Client: What chemical problem does this site on a bacterial thioesterase pose for a nanobody?

Consultant: It consists mostly of strands, mixing hydrophobic side chains with charges and exposed backbone. A binder has to cover the greasy parts while satisfying the polar groups it buries.

Client: Here is the target: MEISDYKFSLEFSVRDYECDIQGVVNNANYQHYLEHARHEYLISKGISFSRLHDEGIDLIVLKVEIDYIFPLRSMDRFIVTVDIQREGNVRLAFLQNIFRIPDIKLIARGKVTGVATKKGKPVAPGNLIELLGL

And the starting nanobody: ELQLVESGGGLVQAGGSLTVSCAASGDISNAFLMGWSRQAPGKERELVAEIYYDGYTNYADTVKGRFTISRDNAKNTLYLQMNSLKPEDTAMYYCAAKTFVNPRRYKTHWGQGTQVTVSG

A model of the two together, with the target as the first chain:
Amino acid sequence: MEISDYKFSLEFSVRDYECDIQGVVNNANYQHYLEHARHEYLISKGISFSRLHDEGIDLIVLKVEIDYIFPLRSMDRFIVTVDIQREGNVRLAFLQNIFRIPDIKLIARGKVTGVATKKGKPVAPGNLIELLGL
Amino acid sequence: ELQLVESGGGLVQAGGSLTVSCAASGDISNAFLMGWSRQAPGKERELVAEIYYDGYTNYADTVKGRFTISRDNAKNTLYLQMNSLKPEDTAMYYCAAKTFVNPRRYKTHWGQGTQVTVSG
């Protein structure tokens, strides 16, 4: 099995505290699902948060765009996908989908735009691109 | 490995229509996302249209209203119907499919492309 060409995804289960009284997931939690998947992706690629801290590098989200297609409900299982692309010289975009399983129902489409900064100034993502295998 | 083979490209006059097809070597009923991208000489590859497993579709603004994506899971084939073609639609058109390997990994499969040339 060749692992180097695979993309990242992560399985979740809806927790009761994420839902309103009707059992529907609160929209704010979709950002949390997207963020957790990105965090785990970066870890899986060997990004060391302690090294970033030592180098004074912050990973900053500039924009989050979410299309809410179909609601998640209590007890649903779902998968969050992660893909990443460059946007210009300094920005990275995470393209993420959420699918309920096992029926692979599209739940949400997300795009999260970010930048690496050092001492409050954007830095070129070049090294990050190489570490992420882009 | 899922293999994707595009066909149906060719030369067409501006204002004309063309259907390109993408035949898959295996069952595409569990591909959670399929789509068409295109690349013109000297330009970056761009998304044209995509269709999700449950039938939700998304189109680039430049083709909206002119192009229609569809998939036939029984024939393991993805289609792009292109109407009202313009010279700027000239590009190599690539089919792509995304499939889960397991809950923590997915793979993107690409075809080799089919050339569409719009003259006049």
């Amino acid at each position: 099995m060749e692992i180097s060409d695979y993309k990242f995804s992560l399985e979740f289960s809806v927790r009761d505290y994420e839902c309103d009284i009707q059992g529907v997931v609160n929209n704010a939690n979709y950002q949390h699902y997207l963020e957790h998947a990105r965090h785990e992706y970066l870890i899986s690629k060997g990004i060391s948060f302690s090294r970033l801290h030592d180098e004074g590098i912050d990973l900053i989200v500039l924009k989050v765009e979410i299309d809410y297609i179909f609601p998640l409900r209590s007890m649903d299982r779902f998968i969050v996908t992660v893909d990443i692309q460059r946007e210009g010289n300094v920005r990275l975009a995470f393209l993420q989908n959420i699918f309920r399983i096992p029926d692979i129902k599209l739940i949400a489409r997300g795009k999260v735009t970010g930048v690496a900064t050092k001492k409050g100034k954007p830095v070129a993502p070049g090294n990050l691109i190489e570490l992420l295998g882009l | 490995e899922l293999q994707l083979v595009e066909s149906g490209g060719g030369l067409v006059q501006a204002g004309g229509s063309l259907t390109v097809s993408c035949a898959a070597s295996g069952d595409i009923s569990n591909a959670f996302l399929m789509g068409w991208s295109r690349q013109a000489p000297g330009k970056e590859r761009e998304l044209v249209a995509e269709i999700y497993y449950d039938g939700y579709t998304n189109y680039a603004d430049t083709v909206k209203g002119r192009f229609t994506i569809s998939r036939d899971n029984a024939k393991n084939t993805l289609y792009l119907q292109m109407n009202s073609l313009k010279p700027e639609d000239t590009a190599m058109y690539y089919c792509a499919a995304k499939t889960f390997v397991n809950p923590r990994r997915y793979k993107t499969h690409w075809g080799q492309g089919t050339q569409v040339t719009v003259s006049g």

Numbering is sequential along each chain, not an antibody scheme. How are designs judged?

Consultant: Each is compared with the template, the best design so far. All structures and outcomes are computed, so experiments might show something different.

Client: In the binder's CDR3, P103 hydrogen-bonds through its backbone to target S9. How would you characterise P103S?

Consultant: Predicted binding improves, and this becomes the template. Serine keeps that bond and adds contact with target E11, which may explain the gain.

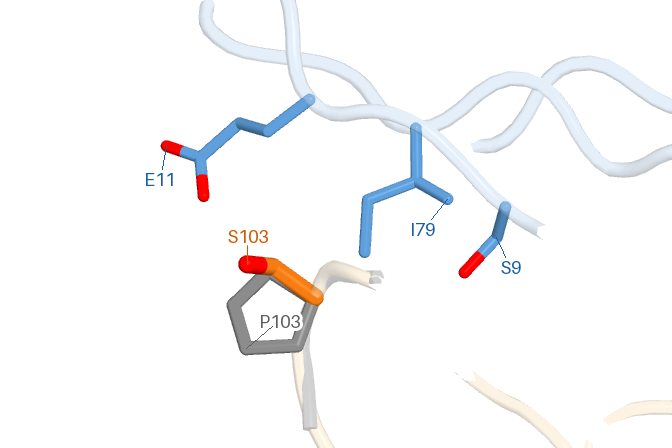
P103S with target S9, E11 and I79, showing the old side chain in gray, the new in orange and target residues in blue. Only one of the repeated predictions is pictured each time, with dashes for its possible hydrogen bonds; only those that persist from model to model count as bonds in the text.

Client: CDR3's Y106 touches target K7, F8, T81 and V82, bonding to the backbones of K7 and V82. Suppose Y106I is introduced?

Consultant: Binding would likely weaken greatly. No reliable pose emerges; perhaps a short, branched side chain cannot cover the ring's footprint.

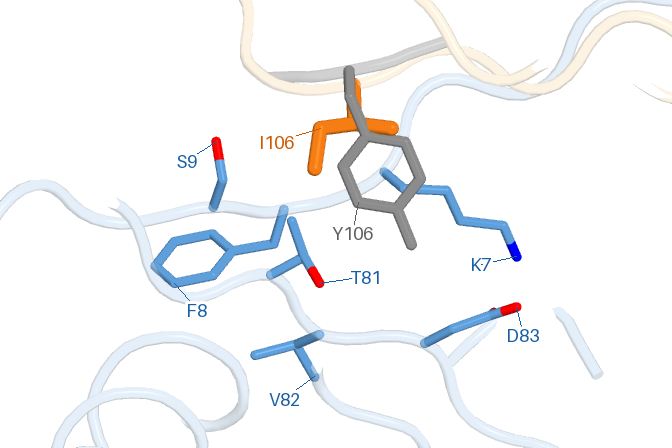
Y106I laid onto the earlier pose, with target K7, F8, T81 and V82.

Client: Does Y106W, at that same tyrosine, impair binding or help it?

Consultant: It is predicted to help, and is carried forward. Tryptophan keeps the target K7, F8 and T81 contacts, trades V82 for D83 and bonds to F8's backbone. Its broader ring seems to outweigh losing the salt bridge between binder K98 and target D83.

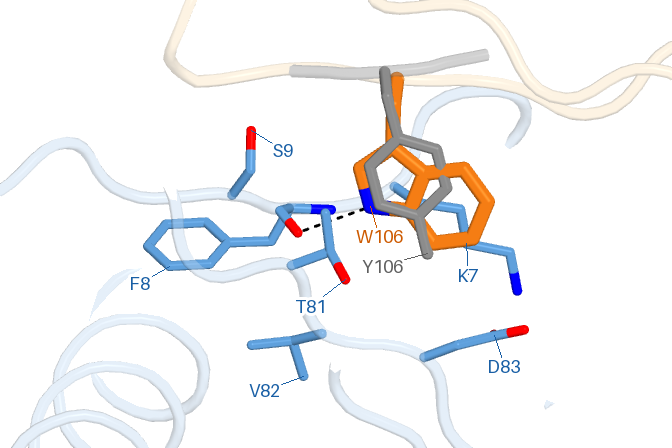
Y106W with target K7, F8, T81 and D83.

Client: CDR1's L33 only grazes target N97. True or false: L33K binds as well as the template.

Consultant: False; predicted binding is far weaker, with no dependable pose. So slight a contact doesn't explain this, though burying a charge could be costly.

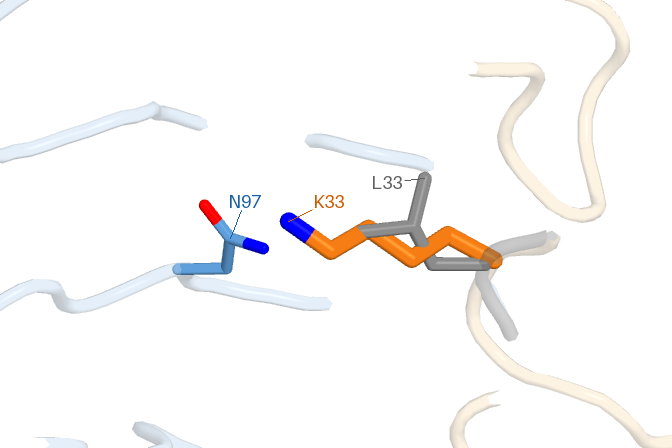
L33K laid onto the earlier pose, with target N97.

Client: Binder W106 lies against target K7, F8, T81 and D83. What is the outcome of W106H?

Consultant: Impaired binding is predicted. Histidine bonds to the target backbone at K7, F8 and V82, and binder K98 regains its salt bridge, but packing against F8 and D83 disappears. Ring area apparently matters more than extra polar bonds.

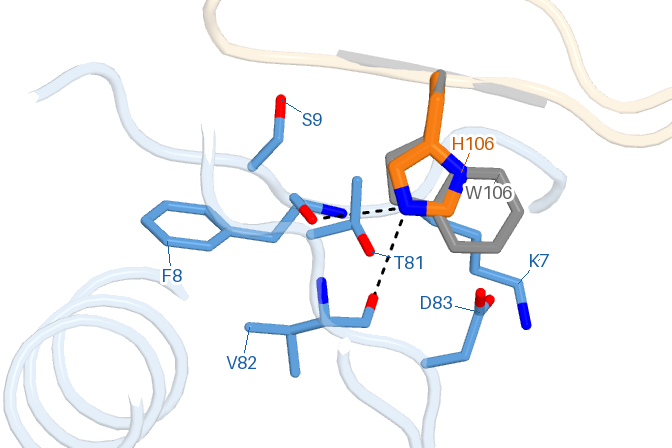
W106H with target K7, F8, V82 and D83.

Client: What would happen with W106Q in place of that tryptophan?

Consultant: Binding is expected to fall sharply, and the design has no convincing pose. Glutamine can hydrogen-bond but, like isoleucine, lacks the aromatic face this position seems to need.

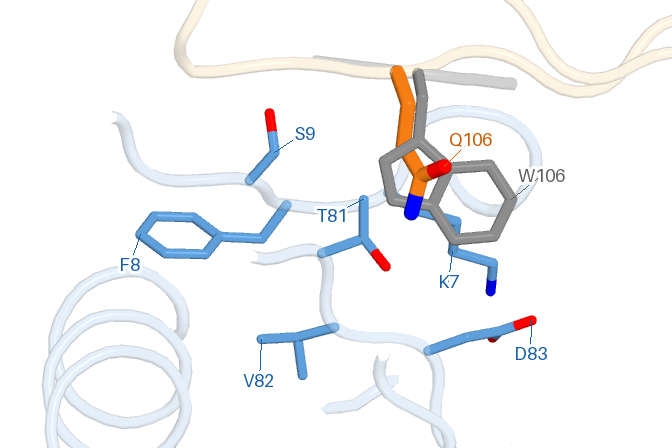
W106Q with target K7, F8, T81 and D83.

Client: CDR2's Y53 rests on target I104. Is binding affected by Y53G?

Consultant: Yes, modelled binding is enhanced, and the replacement joins the template. Glycine makes no lasting target contact, but binder F100 now reaches I104. Removing one ring may let another settle in.

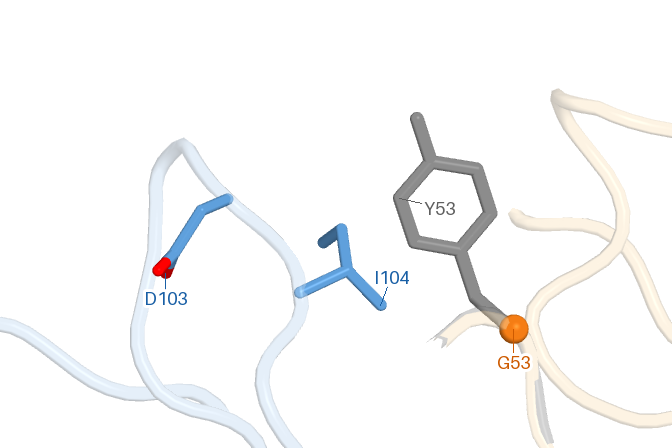
Y53G with target D103 and I104.

Client: CDR1's F32 touches target F99. True or false: F32L matches the template.

Consultant: False; it is predicted to bind far less well. Its placement is uncertain, but leucine may be a poor substitute for contact between two rings.

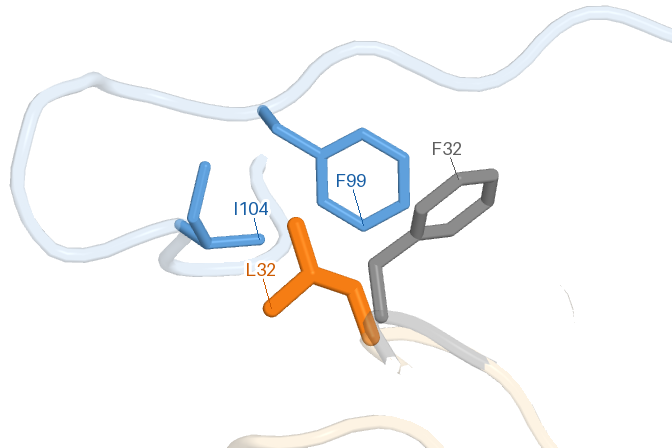
F32L laid onto the earlier pose, with target F99 and I104.

Client: How would you describe F32M, at the same contact?

Consultant: Severely impaired binding, by prediction, again without a trustworthy pose. Even a flexible hydrophobic chain falls short, suggesting that phenylalanine's flat shape matters.

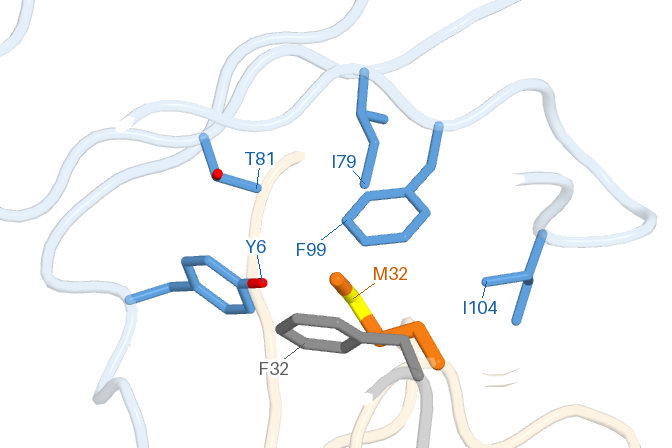
F32M with target T81, F99 and I104.

Client: CDR2's Y56 spans target I69, L106 and R109. Suppose the design carries Y56M?

Consultant: Predicted binding drops steeply. Methionine retains only I69; binder Y52 also loses target N97, and binder D54 its bond to target L106's backbone. The ring probably steadies the surrounding loop.

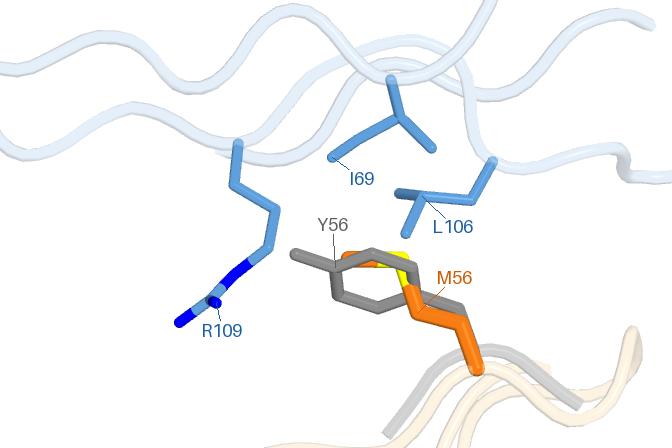
Y56M with target I69, L106 and R109.

Client: Binder S103 bonds to target S9 and touches E11. Is binding impaired by S103R?

Consultant: No, it is predicted to be roughly preserved; serine stays. Arginine keeps the backbone bond, forms a salt bridge with E11 and touches target I79 and I101. Repulsion from nearby target R77 may cancel those gains.

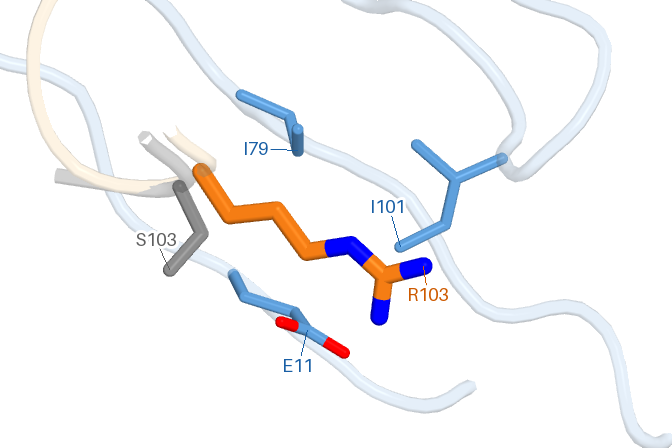
S103R with target E11, I79 and I101.

Client: CDR3's F100 sits among target I79, T81, F99 and I104. True or false: F100L binds as well as the template.

Consultant: False; computed binding is much poorer. Leucine misses T81 and F99, suggesting it underfills this patch. Binder R104 gains a bond to target S9, but binder D54 and W106 lose packing against target K105 and F8, respectively.

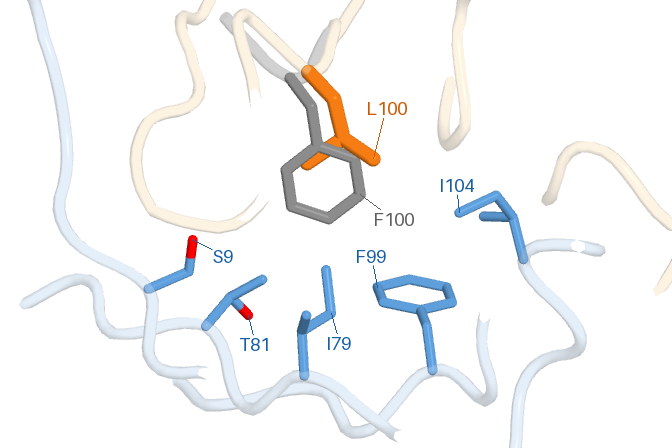
F100L with target I79, T81, F99 and I104.

Client: CDR2's Y52 contacts target N97, F99, L106 and R109, hydrogen-bonding to N97 and R109. Characterise Y52Q.

Consultant: Greatly weakened binding is expected, and no pose is well supported. Glutamine is polar too, but presumably cannot reproduce tyrosine's reach and broad packing.

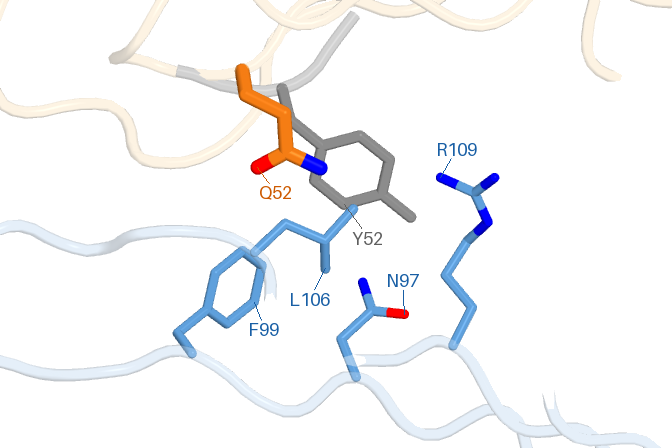
Y52Q with target N97, F99, L106 and R109.

Client: Back at binder S103, beside target S9 and E11, what would S103Y do?

Consultant: Predicted binding changes little, so the template keeps serine. Tyrosine retains the S9 backbone bond and exchanges E11 for target I79 and I101, apparently an even trade.

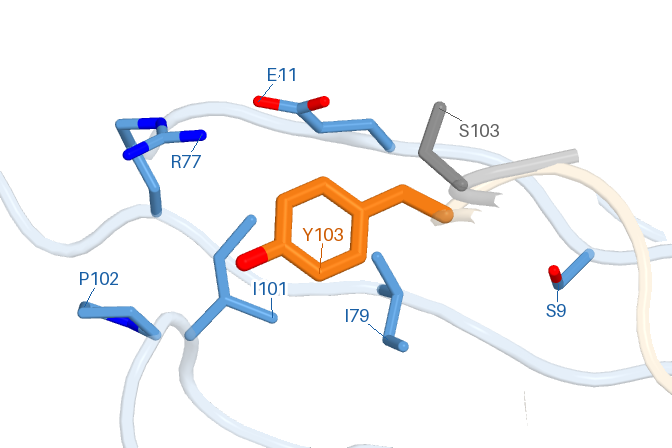
S103Y with target S9, E11, I79 and I101.

Client: CDR3's R104 pairs backbone to backbone with target S9. Does R104N impair binding?

Consultant: No, modelled binding is about the same, and arginine stays. Asparagine keeps the pairing and adds a bond to S9's backbone, while binder W106 gains contact with S9. These additions seem to bring little net benefit.

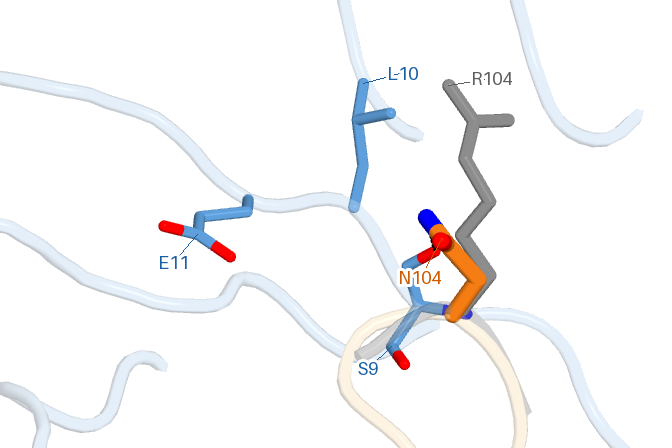
R104N with target S9, L10 and E11.

Client: Binder F100 still covers target I79, T81, F99 and I104. True or false: F100H matches the template.

Consultant: False; predicted binding is far worse, with no credible pose. Histidine's ring is probably too small and polar for this largely hydrophobic patch.

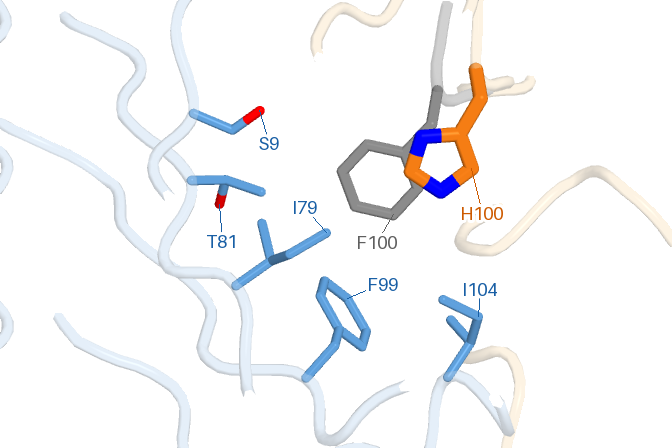
F100H laid onto the earlier pose, with target I79, T81, F99 and I104.

Client: Binder Y52 hydrogen-bonds to target N97 and R109. What is the outcome of Y52F?

Consultant: Weaker predicted binding, though the loss is milder than with glutamine. Phenylalanine keeps the packing but loses the hydrogen bonds, which suggests that ring and hydroxyl both contribute.

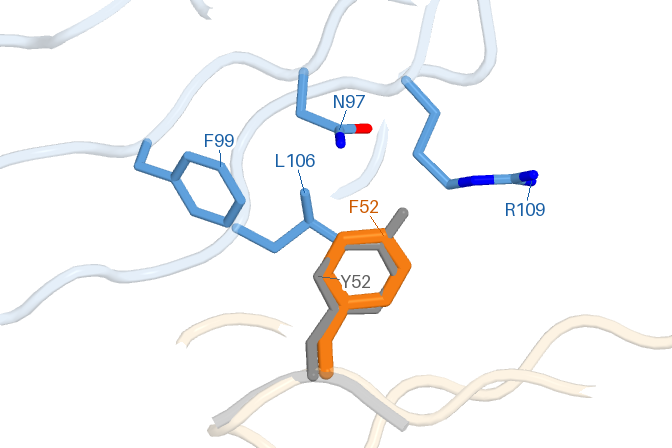
Y52F with target N97, F99, L106 and R109.

Client: Suppose R104W is introduced where the binder's backbone pairs with target S9?

Consultant: Binding is expected to weaken. The pairing survives and tryptophan adds no contact, so the contacts leave this loss unexplained.

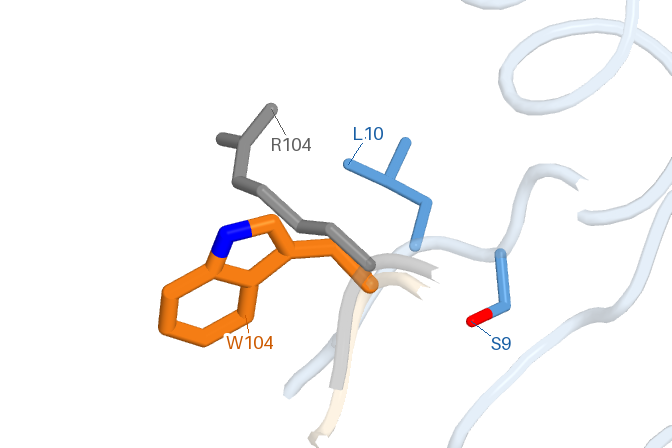
R104W with target S9 and L10.

Client: Which design comes out best overall?

Consultant: The one carrying P103S, Y106W and Y53G. It is predicted to bind far better than the start, with a confidently modelled interface. Its sequence is: ELQLVESGGGLVQAGGSLTVSCAASGDISNAFLMGWSRQAPGKERELVAEIYGDGYTNYADTVKGRFTISRDNAKNTLYLQMNSLKPEDTAMYYCAAKTFVNSRRWKTHWGQGTQVTVSG

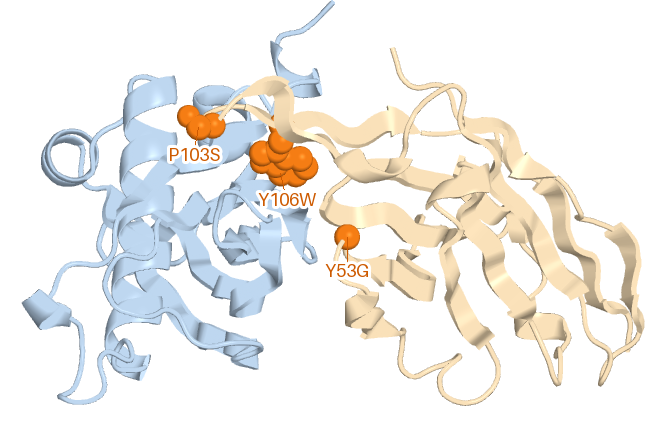
The final complex, with the target pale blue, the binder pale orange and side chains differing from the start as orange spheres.

Client: What does this target want from a binder?

Consultant: The predictions favor aromatic side chains spread across its strands. Binder position 106 prefers a large ring, with tryptophan the best tried, against target K7, F8, T81 and D83. Phenylalanine suits binder positions 32 and 100, around target F99. Tyrosine suits 52 and 56, against target L106 and R109, with the hydroxyl at 52 supplying hydrogen bonds.

Around that core, the favored design keeps CDR3's backbone pairing with target K7 and S9, plus salt bridges from binder E50 and D54 to target R109 and K105, though no replacement tests those bridges directly. On the binder, glycine beats tyrosine at 53, position 103 accepts serine, arginine or tyrosine, and 104 accepts arginine or asparagine.

The predictions argue against lysine at 33, tryptophan at 104, and exchanging the core rings for aliphatic or smaller polar side chains.